# Side-chain swaps in a minibinder against a TOBE domain protein

A phenylalanine on a target loop sits among the aromatic and methionine side chains of a 66-residue minibinder. The target is a TOBE domain-containing protein from Campylobacterales, possibly a single domain of it.

Target sequence: MKTSARNELKGTISEIKTGQINSEVVLSIGSGIVIKSVITNESVDEMELSVGDTAYAIIKAPFVMVAKDKPTNISTRNIIETKVTEVKNGMVNSELKLAMGSQTLTAVITEDAVEDLHFNVGDTVYALIKANFIILAK

Starting binder: SNNFNLEVDEDDVKWILEMLEGGGASNLKLMAEADEDMISYFKQLLAAAGYSEEEVEEIMEEILNQ

Structure prediction before any mutation:
Amino acid sequence: MKTSARNELKGTISEIKTGQINSEVVLSIGSGIVIKSVITNESVDEMELSVGDTAYAIIKAPFVMVAKDKPTNISTRNIIETKVTEVKNGMVNSELKLAMGSQTLTAVITEDAVEDLHFNVGDTVYALIKANFIILAK
Amino acid sequence: SNNFNLEVDEDDVKWILEMLEGGGASNLKLMAEADEDMISYFKQLLAAAGYSEEEVEEIMEEILNQ
């Protein structure tokens, strides 16, 4: 099982919300889905990021958390409704393929979590991705 | 190319406490295995949450032994 698998989501920057030290960069990836990332103001300047730019959200598969119920009142900024299309069970870890609009998101969770939470193909689940765990590339 | 934001803020501290309270230690372990920088980051978050140095090390050991 590949714990090093990663997601590369292509999109268009639709908004940059500049804060004191960090900026929230909103990436539109199609199907009405946005990905929110938080990077330093220095990174925004060095990469010359602007609204309208094509960019990629790079997310390591273990950093994609999965919940069966939509969480409320949590600090994680990306909560995306998905459908499980594949479950690959390993000895220690399991890989889930999650349909997210026309794209597929890969999550890696423990095999025990799959068994305990009963993740099955066809289930609607929520992908949880913390905004500062997203690497932006241009 | 490394724009991964690992600086501590208030939302990050809330997040790690939510993970620990909600049984997410195995997820934290997977993240640390995927990126060793996460170990130092988690320690900083726990320290910012008010845990002593000894408590931080104990919590980290528990996380890594999931």

That phenylalanine is target F133. Together with target F63 and M65, it forms a nonpolar patch covered by binder F4, W15, M19, M31, M38 and Y41. Binder D12 and D35 form salt bridges with target K130 and K60, respectively.

Every structure here, and every gain, loss or tie, is a computational estimate rather than a measurement. Each round is compared with the parent sequence, the best design up to that point, and all swaps are in the binder.

## Round 1: K14E+Y41F

K14E+Y41F is expected to give a weaker binder. In the parent, K14 only grazes target N73, while Y41 in helix 3 rests on target F133 and hydrogen-bonds to N132. Losing the tyrosine hydroxyl may matter, but the variant cannot be placed reliably and neither swap is tested alone.

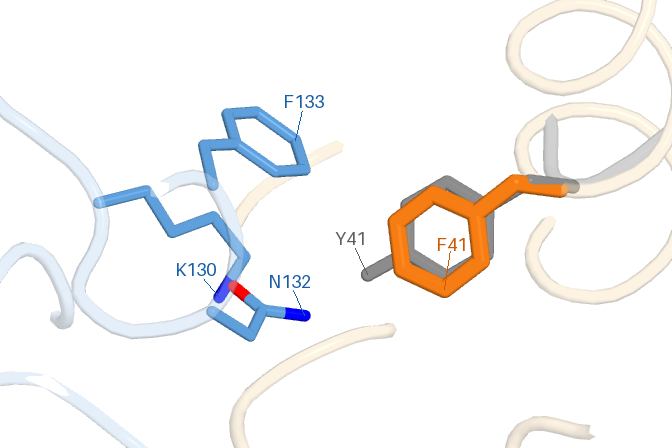
Y41F, overlaid on the parent's pose near target K130, N132 and F133, with the old side chain gray, the new one orange and target residues blue. Each close-up shows one of several predicted models, with close polar atoms joined by dashes; the discussion ignores those that don't recur across predictions.

## Round 2: N3L+N5Q+M31V+D35Y

With N3L+N5Q+M31V+D35Y, a much weaker binder is expected. Its placement is uncertain. Valine shortens M31, which reaches target F63, M65 and F133 from helix 2, and tyrosine removes the charge that pairs with target K60. Either could contribute, as could the N-terminal swaps.

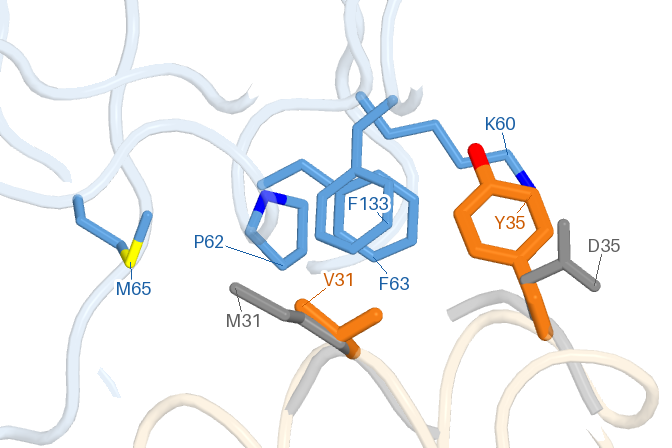
D35Y and M31V on the parent's pose, with target K60, P62, F63, M65 and F133.

## Round 3: F4L

The F4L variant is expected to be a much stronger binder and becomes the parent sequence. In the N-terminal loop, leucine keeps the contacts with target F63 and F133 and adds I134 and I135. Binder L6 also settles against target F133. The smaller, more flexible side chain probably lets the loop lie closer to the surface.

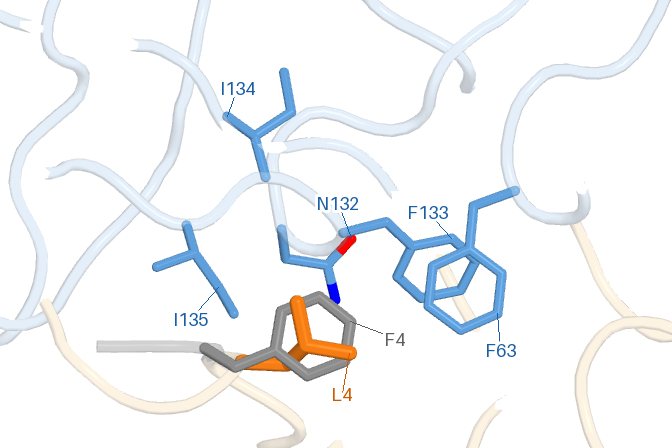
F4L beside target F63, F133, I134 and I135.

## Round 4: M38Y

M38Y makes for a much weaker predicted binder. From helix 3, tyrosine meets target F63 and F133 as methionine does, and helix 1 even gains contacts. However, binder L4 loses target F63 and I134, and binder L6 leaves target F133. The ring may crowd the loop off this shared patch.

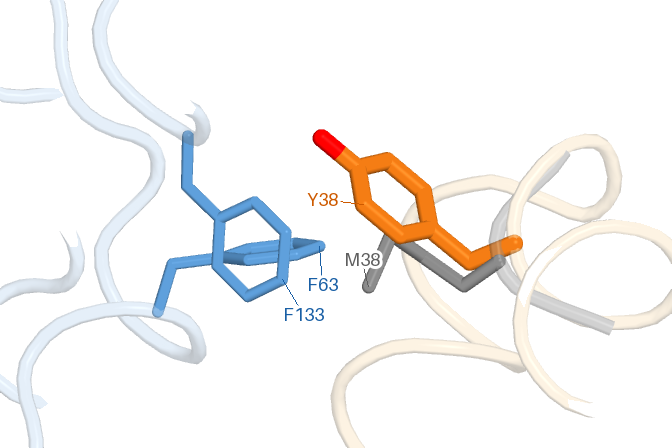
M38Y with target F63 and F133.

## Round 5: M38V

A weaker binder is expected from M38V. Valine keeps target F63 but loses F133. Binder L4 loses target I134, although binder N5 gains a hydrogen bond to the target V38 backbone. Methionine seems to offer reach that valine lacks, without the bulk of tyrosine.

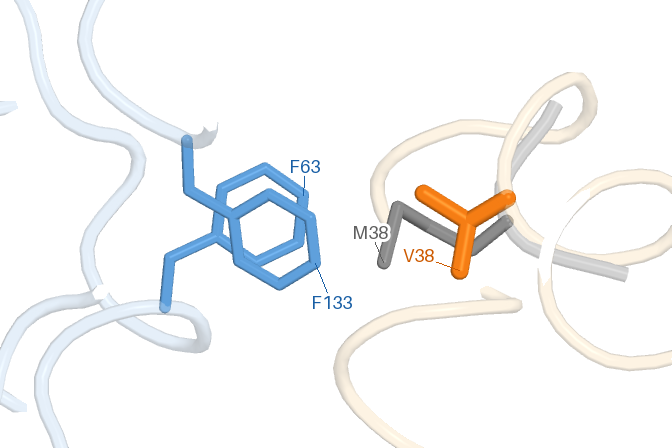
M38V with target F63 and F133.

## Round 6: L6F

L6F is expected to weaken binding. Leucine lies against target F133, whereas phenylalanine finds no lasting partner. Binder N3 gains target I39, I135 and L136 while binder L4 loses target F63 and I134, suggesting that the loop shifts to accommodate the ring.

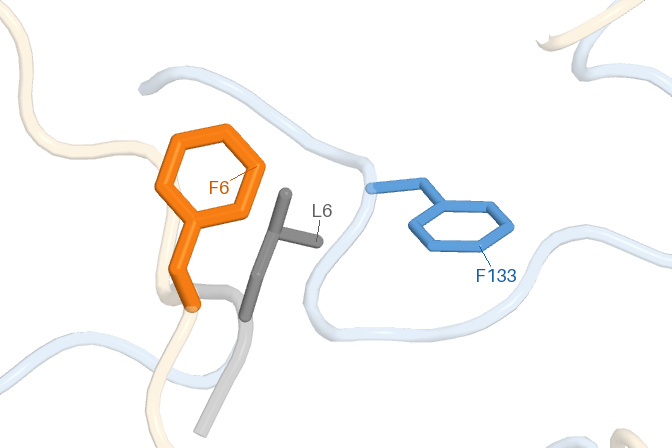
L6F near target F133.

## Round 7: L4K

The L4K design is predicted to be a weaker binder. Lysine holds none of leucine's nonpolar contacts. Binder N5 also loses its hydrogen bonds to target N22 and N132, and binder L6 leaves target F133. The cost of burying a charge plausibly loosens the whole loop.

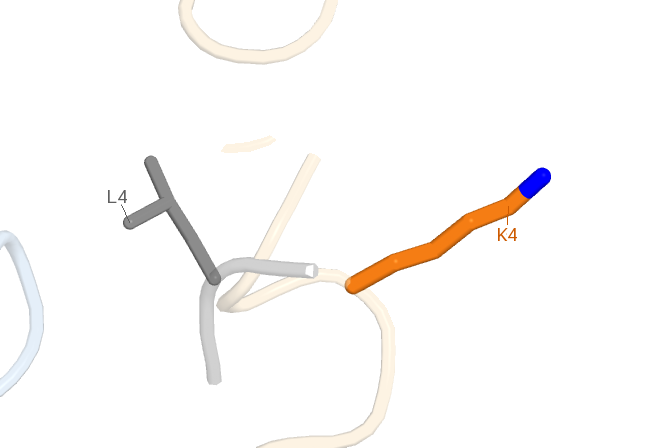
L4K, with the parent laid onto the new pose and no target residue close enough to draw.

## Round 8: L4I+N5A+L6I+L30N

Together, L4I+N5A+L6I+L30N are expected to yield a far weaker binder. No dependable complex emerges. Alanine removes the N5 amide, and asparagine puts a polar group where L30 in helix 2 lies against target V108, I109 and T110. The individual effects cannot be separated here.

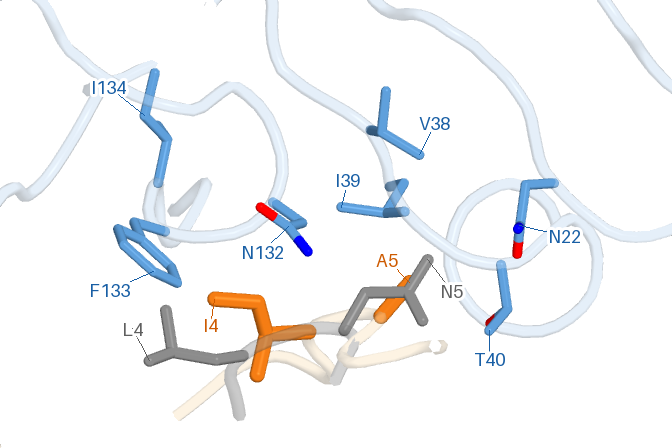
L4I and N5A near target N22, V38, I39, N132, F133 and I134.

## Round 9: L6I

L6I alone is expected to make a much weaker binder. Isoleucine gives up the contact with target F133, and binder L4 loses target F63, I134 and I135. Since the side chain's size is unchanged, branching next to the backbone is the likely difficulty.

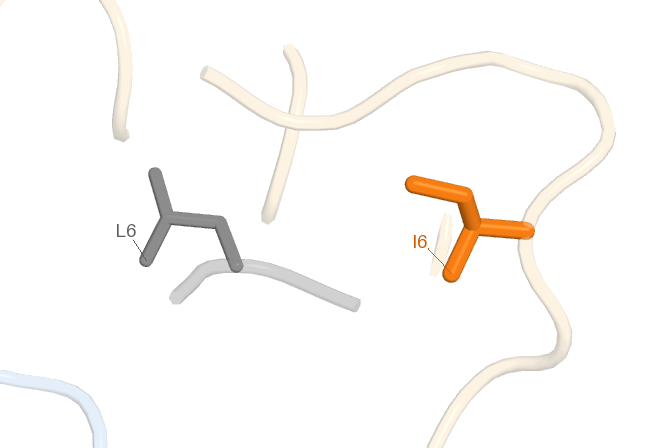
L6I, with the parent laid onto the new pose and no target residue within drawing range.

## Round 10: M19Y

For M19Y, the prediction is a much weaker binder. M19 in helix 1 rests against target M65, and the variant has no trustworthy placement. A rigid ring may fit poorly where flexible methionines meet.

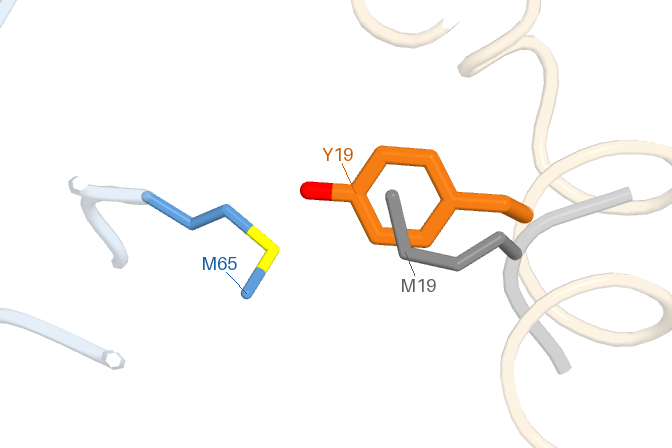
M19Y beside target M65.

## Round 11: L4F+N5Y

L4F+N5Y is expected to bind far more weakly. Leucine's broad contact shrinks to a brush with target F63, tyrosine loses the hydrogen bonds to target N22 and N132, and binder L6 disengages. Reversing round 3 probably contributes, leaving the share of N5Y unclear.

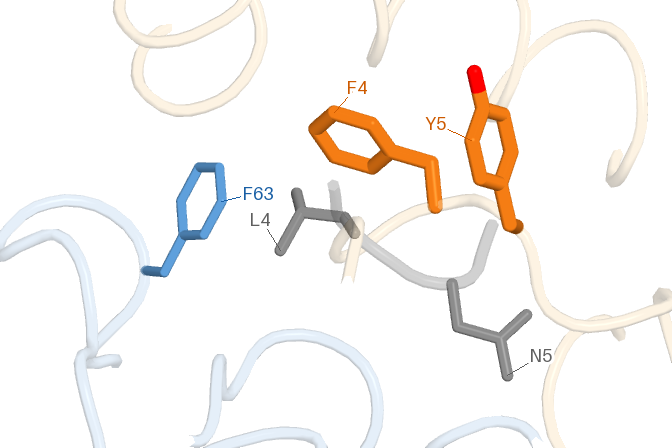
L4F and N5Y near target F63, with the parent laid onto the new pose.

## Round 12: L6G+L30F+A34L+Y41F

A much weaker binder is predicted for L6G+L30F+A34L+Y41F. Its position is unresolved, so only the parent offers clues. The swaps remove a leucine from target F133 and a hydroxyl near target N132. They also add bulk where helix 2 already meets target P62 and I109.

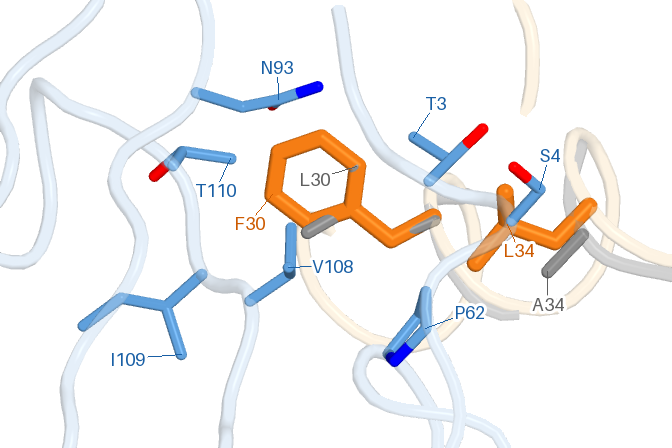
L30F and A34L on the parent's pose, near target P62, N93, V108, I109 and T110.

## Round 13: L4A+D11E

L4A+D11E is expected to bind about as well as the parent sequence, which stays in place. Alanine only skims target N132, I134 and I135. In helix 1, position 11 trades contact with target S75 for a salt bridge to R77, and binder E18 gains target I74 and the S75 backbone. These gains may offset a loss in the loop.

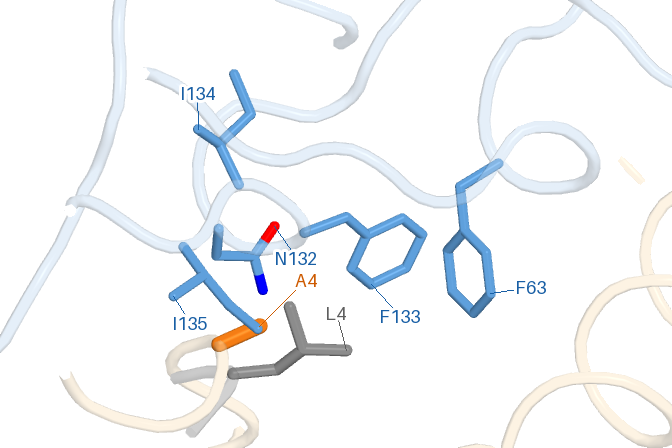
L4A with target F63, N132, F133, I134 and I135.

## Round 14: D11N+D35A+M38R+Y41I

The D11N+D35A+M38R+Y41I variant is expected to be a far weaker binder. It cannot be placed with confidence. Possible causes include losing the salt bridge to target K60, losing tyrosine's hydrogen bond to target N132, and bringing a charge up to target F63 and F133.

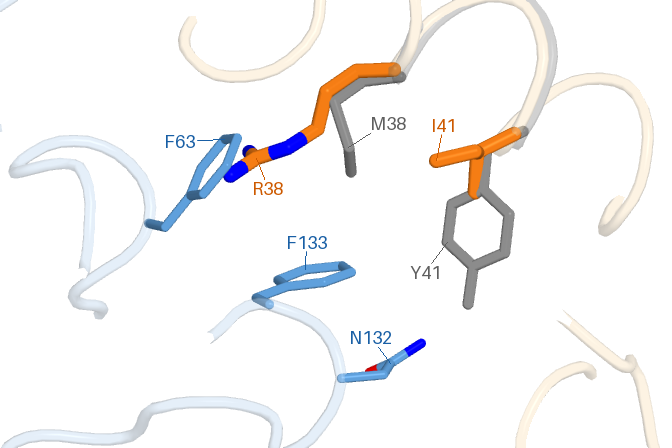
M38R and Y41I on the parent's pose, with target F63, N132 and F133.

## Round 15: W15F

W15F gives a weaker predicted binder. From helix 1, either ring touches target M65, K130 and F133, and binder E18 even gains target I74. The contacts do not explain the decline, though the larger tryptophan may bury more surface.

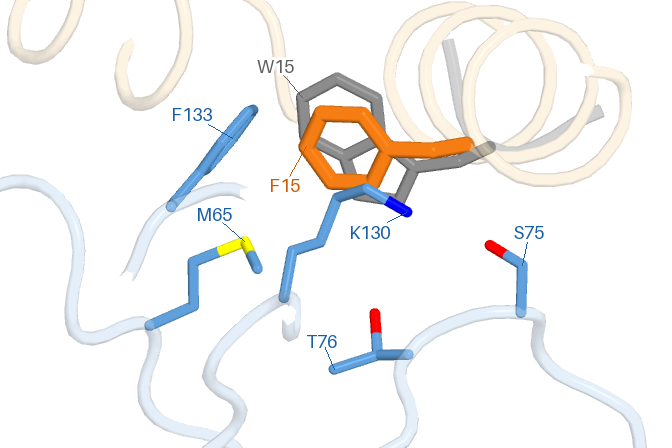
W15F among target M65, S75, T76, K130 and F133.

## Round 16: N27Q+D37K

N27Q+D37K is expected to be a stronger binder, and both swaps enter the parent sequence. In helix 2, N27 merely brushes target M65. Glutamine, one methylene longer, hydrogen-bonds to the backbones of target P62 and V108 and lies against I109. Position 37 has no lasting target contact before or after, so Q27 is the likelier contributor, although it is not tested alone.

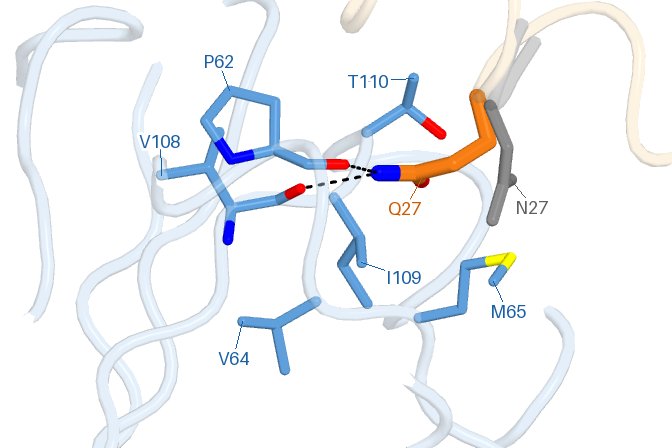
N27Q among target P62, M65, V108 and I109.

## Round 17: N2E+L4F+N5Y+E18D

Expected binding is much weaker with N2E+L4F+N5Y+E18D. Position 2 loses target I135, position 5 loses its hydrogen bonds, and F4 only grazes target F63, N132 and F133. The shorter D18 gives up a light touch on target N73, I74 and S75. The loop's retreat resembles round 11, which shares L4F+N5Y.

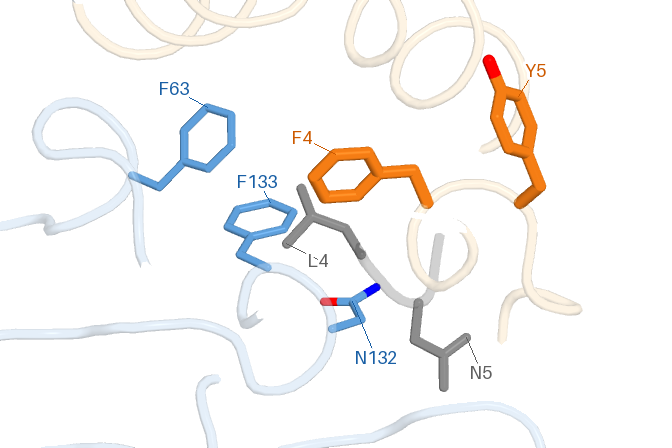
L4F and N5Y near target F63, N132 and F133, with the parent laid onto the new pose.

## Round 18: M31W

M31W is expected to produce a much weaker binder. Tryptophan retains target F63, M65 and F133 and adds P62, including a hydrogen bond to its backbone. Elsewhere, binder L4, D11 and W15 lose contacts with target I134, S75 and M65, respectively. The large ring seems to fit at its neighbours' expense.

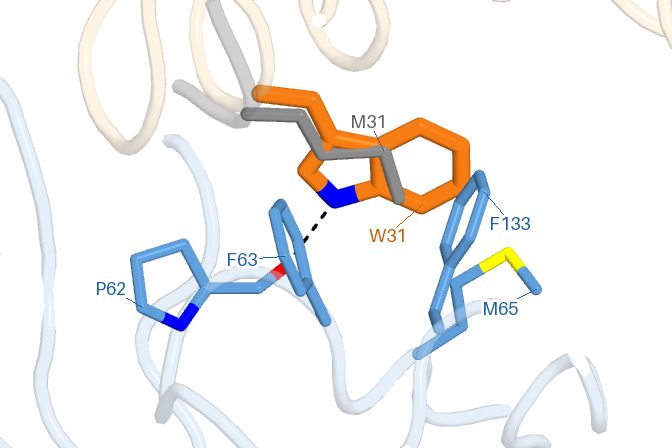
M31W with target P62, F63, M65 and F133.

## Round 19: D11E+G24L+S26P+E36P

A stronger binder is expected from D11E+G24L+S26P+E36P, and all four swaps are kept. E11 replaces a backbone hydrogen bond to target S75 with a salt bridge to R77. As in round 13, binder E18 gains target I74 and the S75 backbone. Binder N5 also bonds to the target V38 backbone. Positions 24 and 36 have no lasting target contact, and position 26 still only grazes target T110, but these swaps could act through the binder's fold.

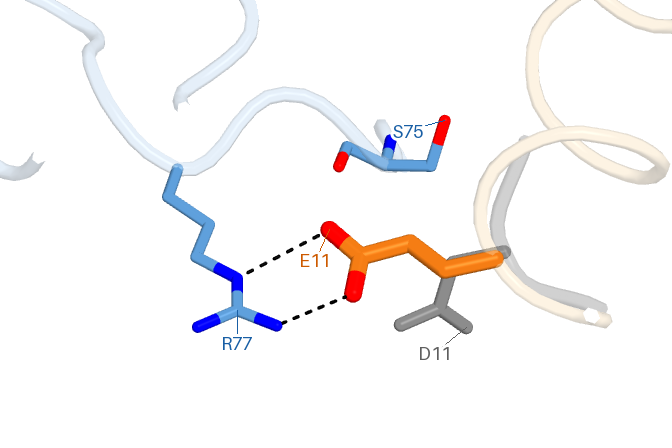
D11E with target S75 and R77.

## The resulting design

The best design is that of round 19, carrying F4L+D11E+G24L+S26P+N27Q+E36P+D37K. It is expected to be a much stronger binder than the start, and its interface is modelled with confidence.

Final binder: SNNLNLEVDEEDVKWILEMLEGGLAPQLKLMAEADPKMISYFKQLLAAAGYSEEEVEEIMEEILNQ

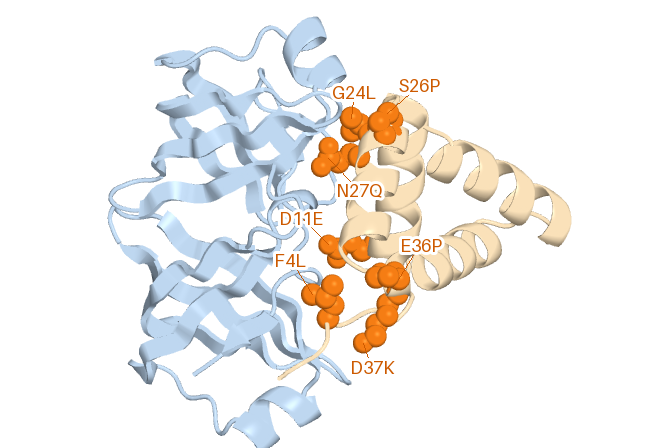
The whole final complex, with the target pale blue, the binder pale orange and side chains that differ from the start as orange spheres.

## What this target wants from a binder

The predictions favor closely fitted nonpolar side chains over target F63, M65 and F133. Single swaps support leucine at binder positions 4 and 6, tryptophan at 15, and methionine at 19, 31 and 38.

Around that patch, the favored design places binder E11, D12 and D35 opposite target R77, K130 and K60. Binder N5, E18, Q27 and Y41 supply hydrogen bonds, while binder L30 and A34 cover target I109 and P62. These preferences are less certain because they rest on modelled contacts and combined swaps.

The predictions argue against aromatic rings at binder positions 4, 6, 19, 31 and 38, lysine at 4, a smaller ring at 15, and branching next to the backbone at 6 or 38. They favor keeping the N-terminal loop seated, since new contacts elsewhere often fail to make up for disturbing it.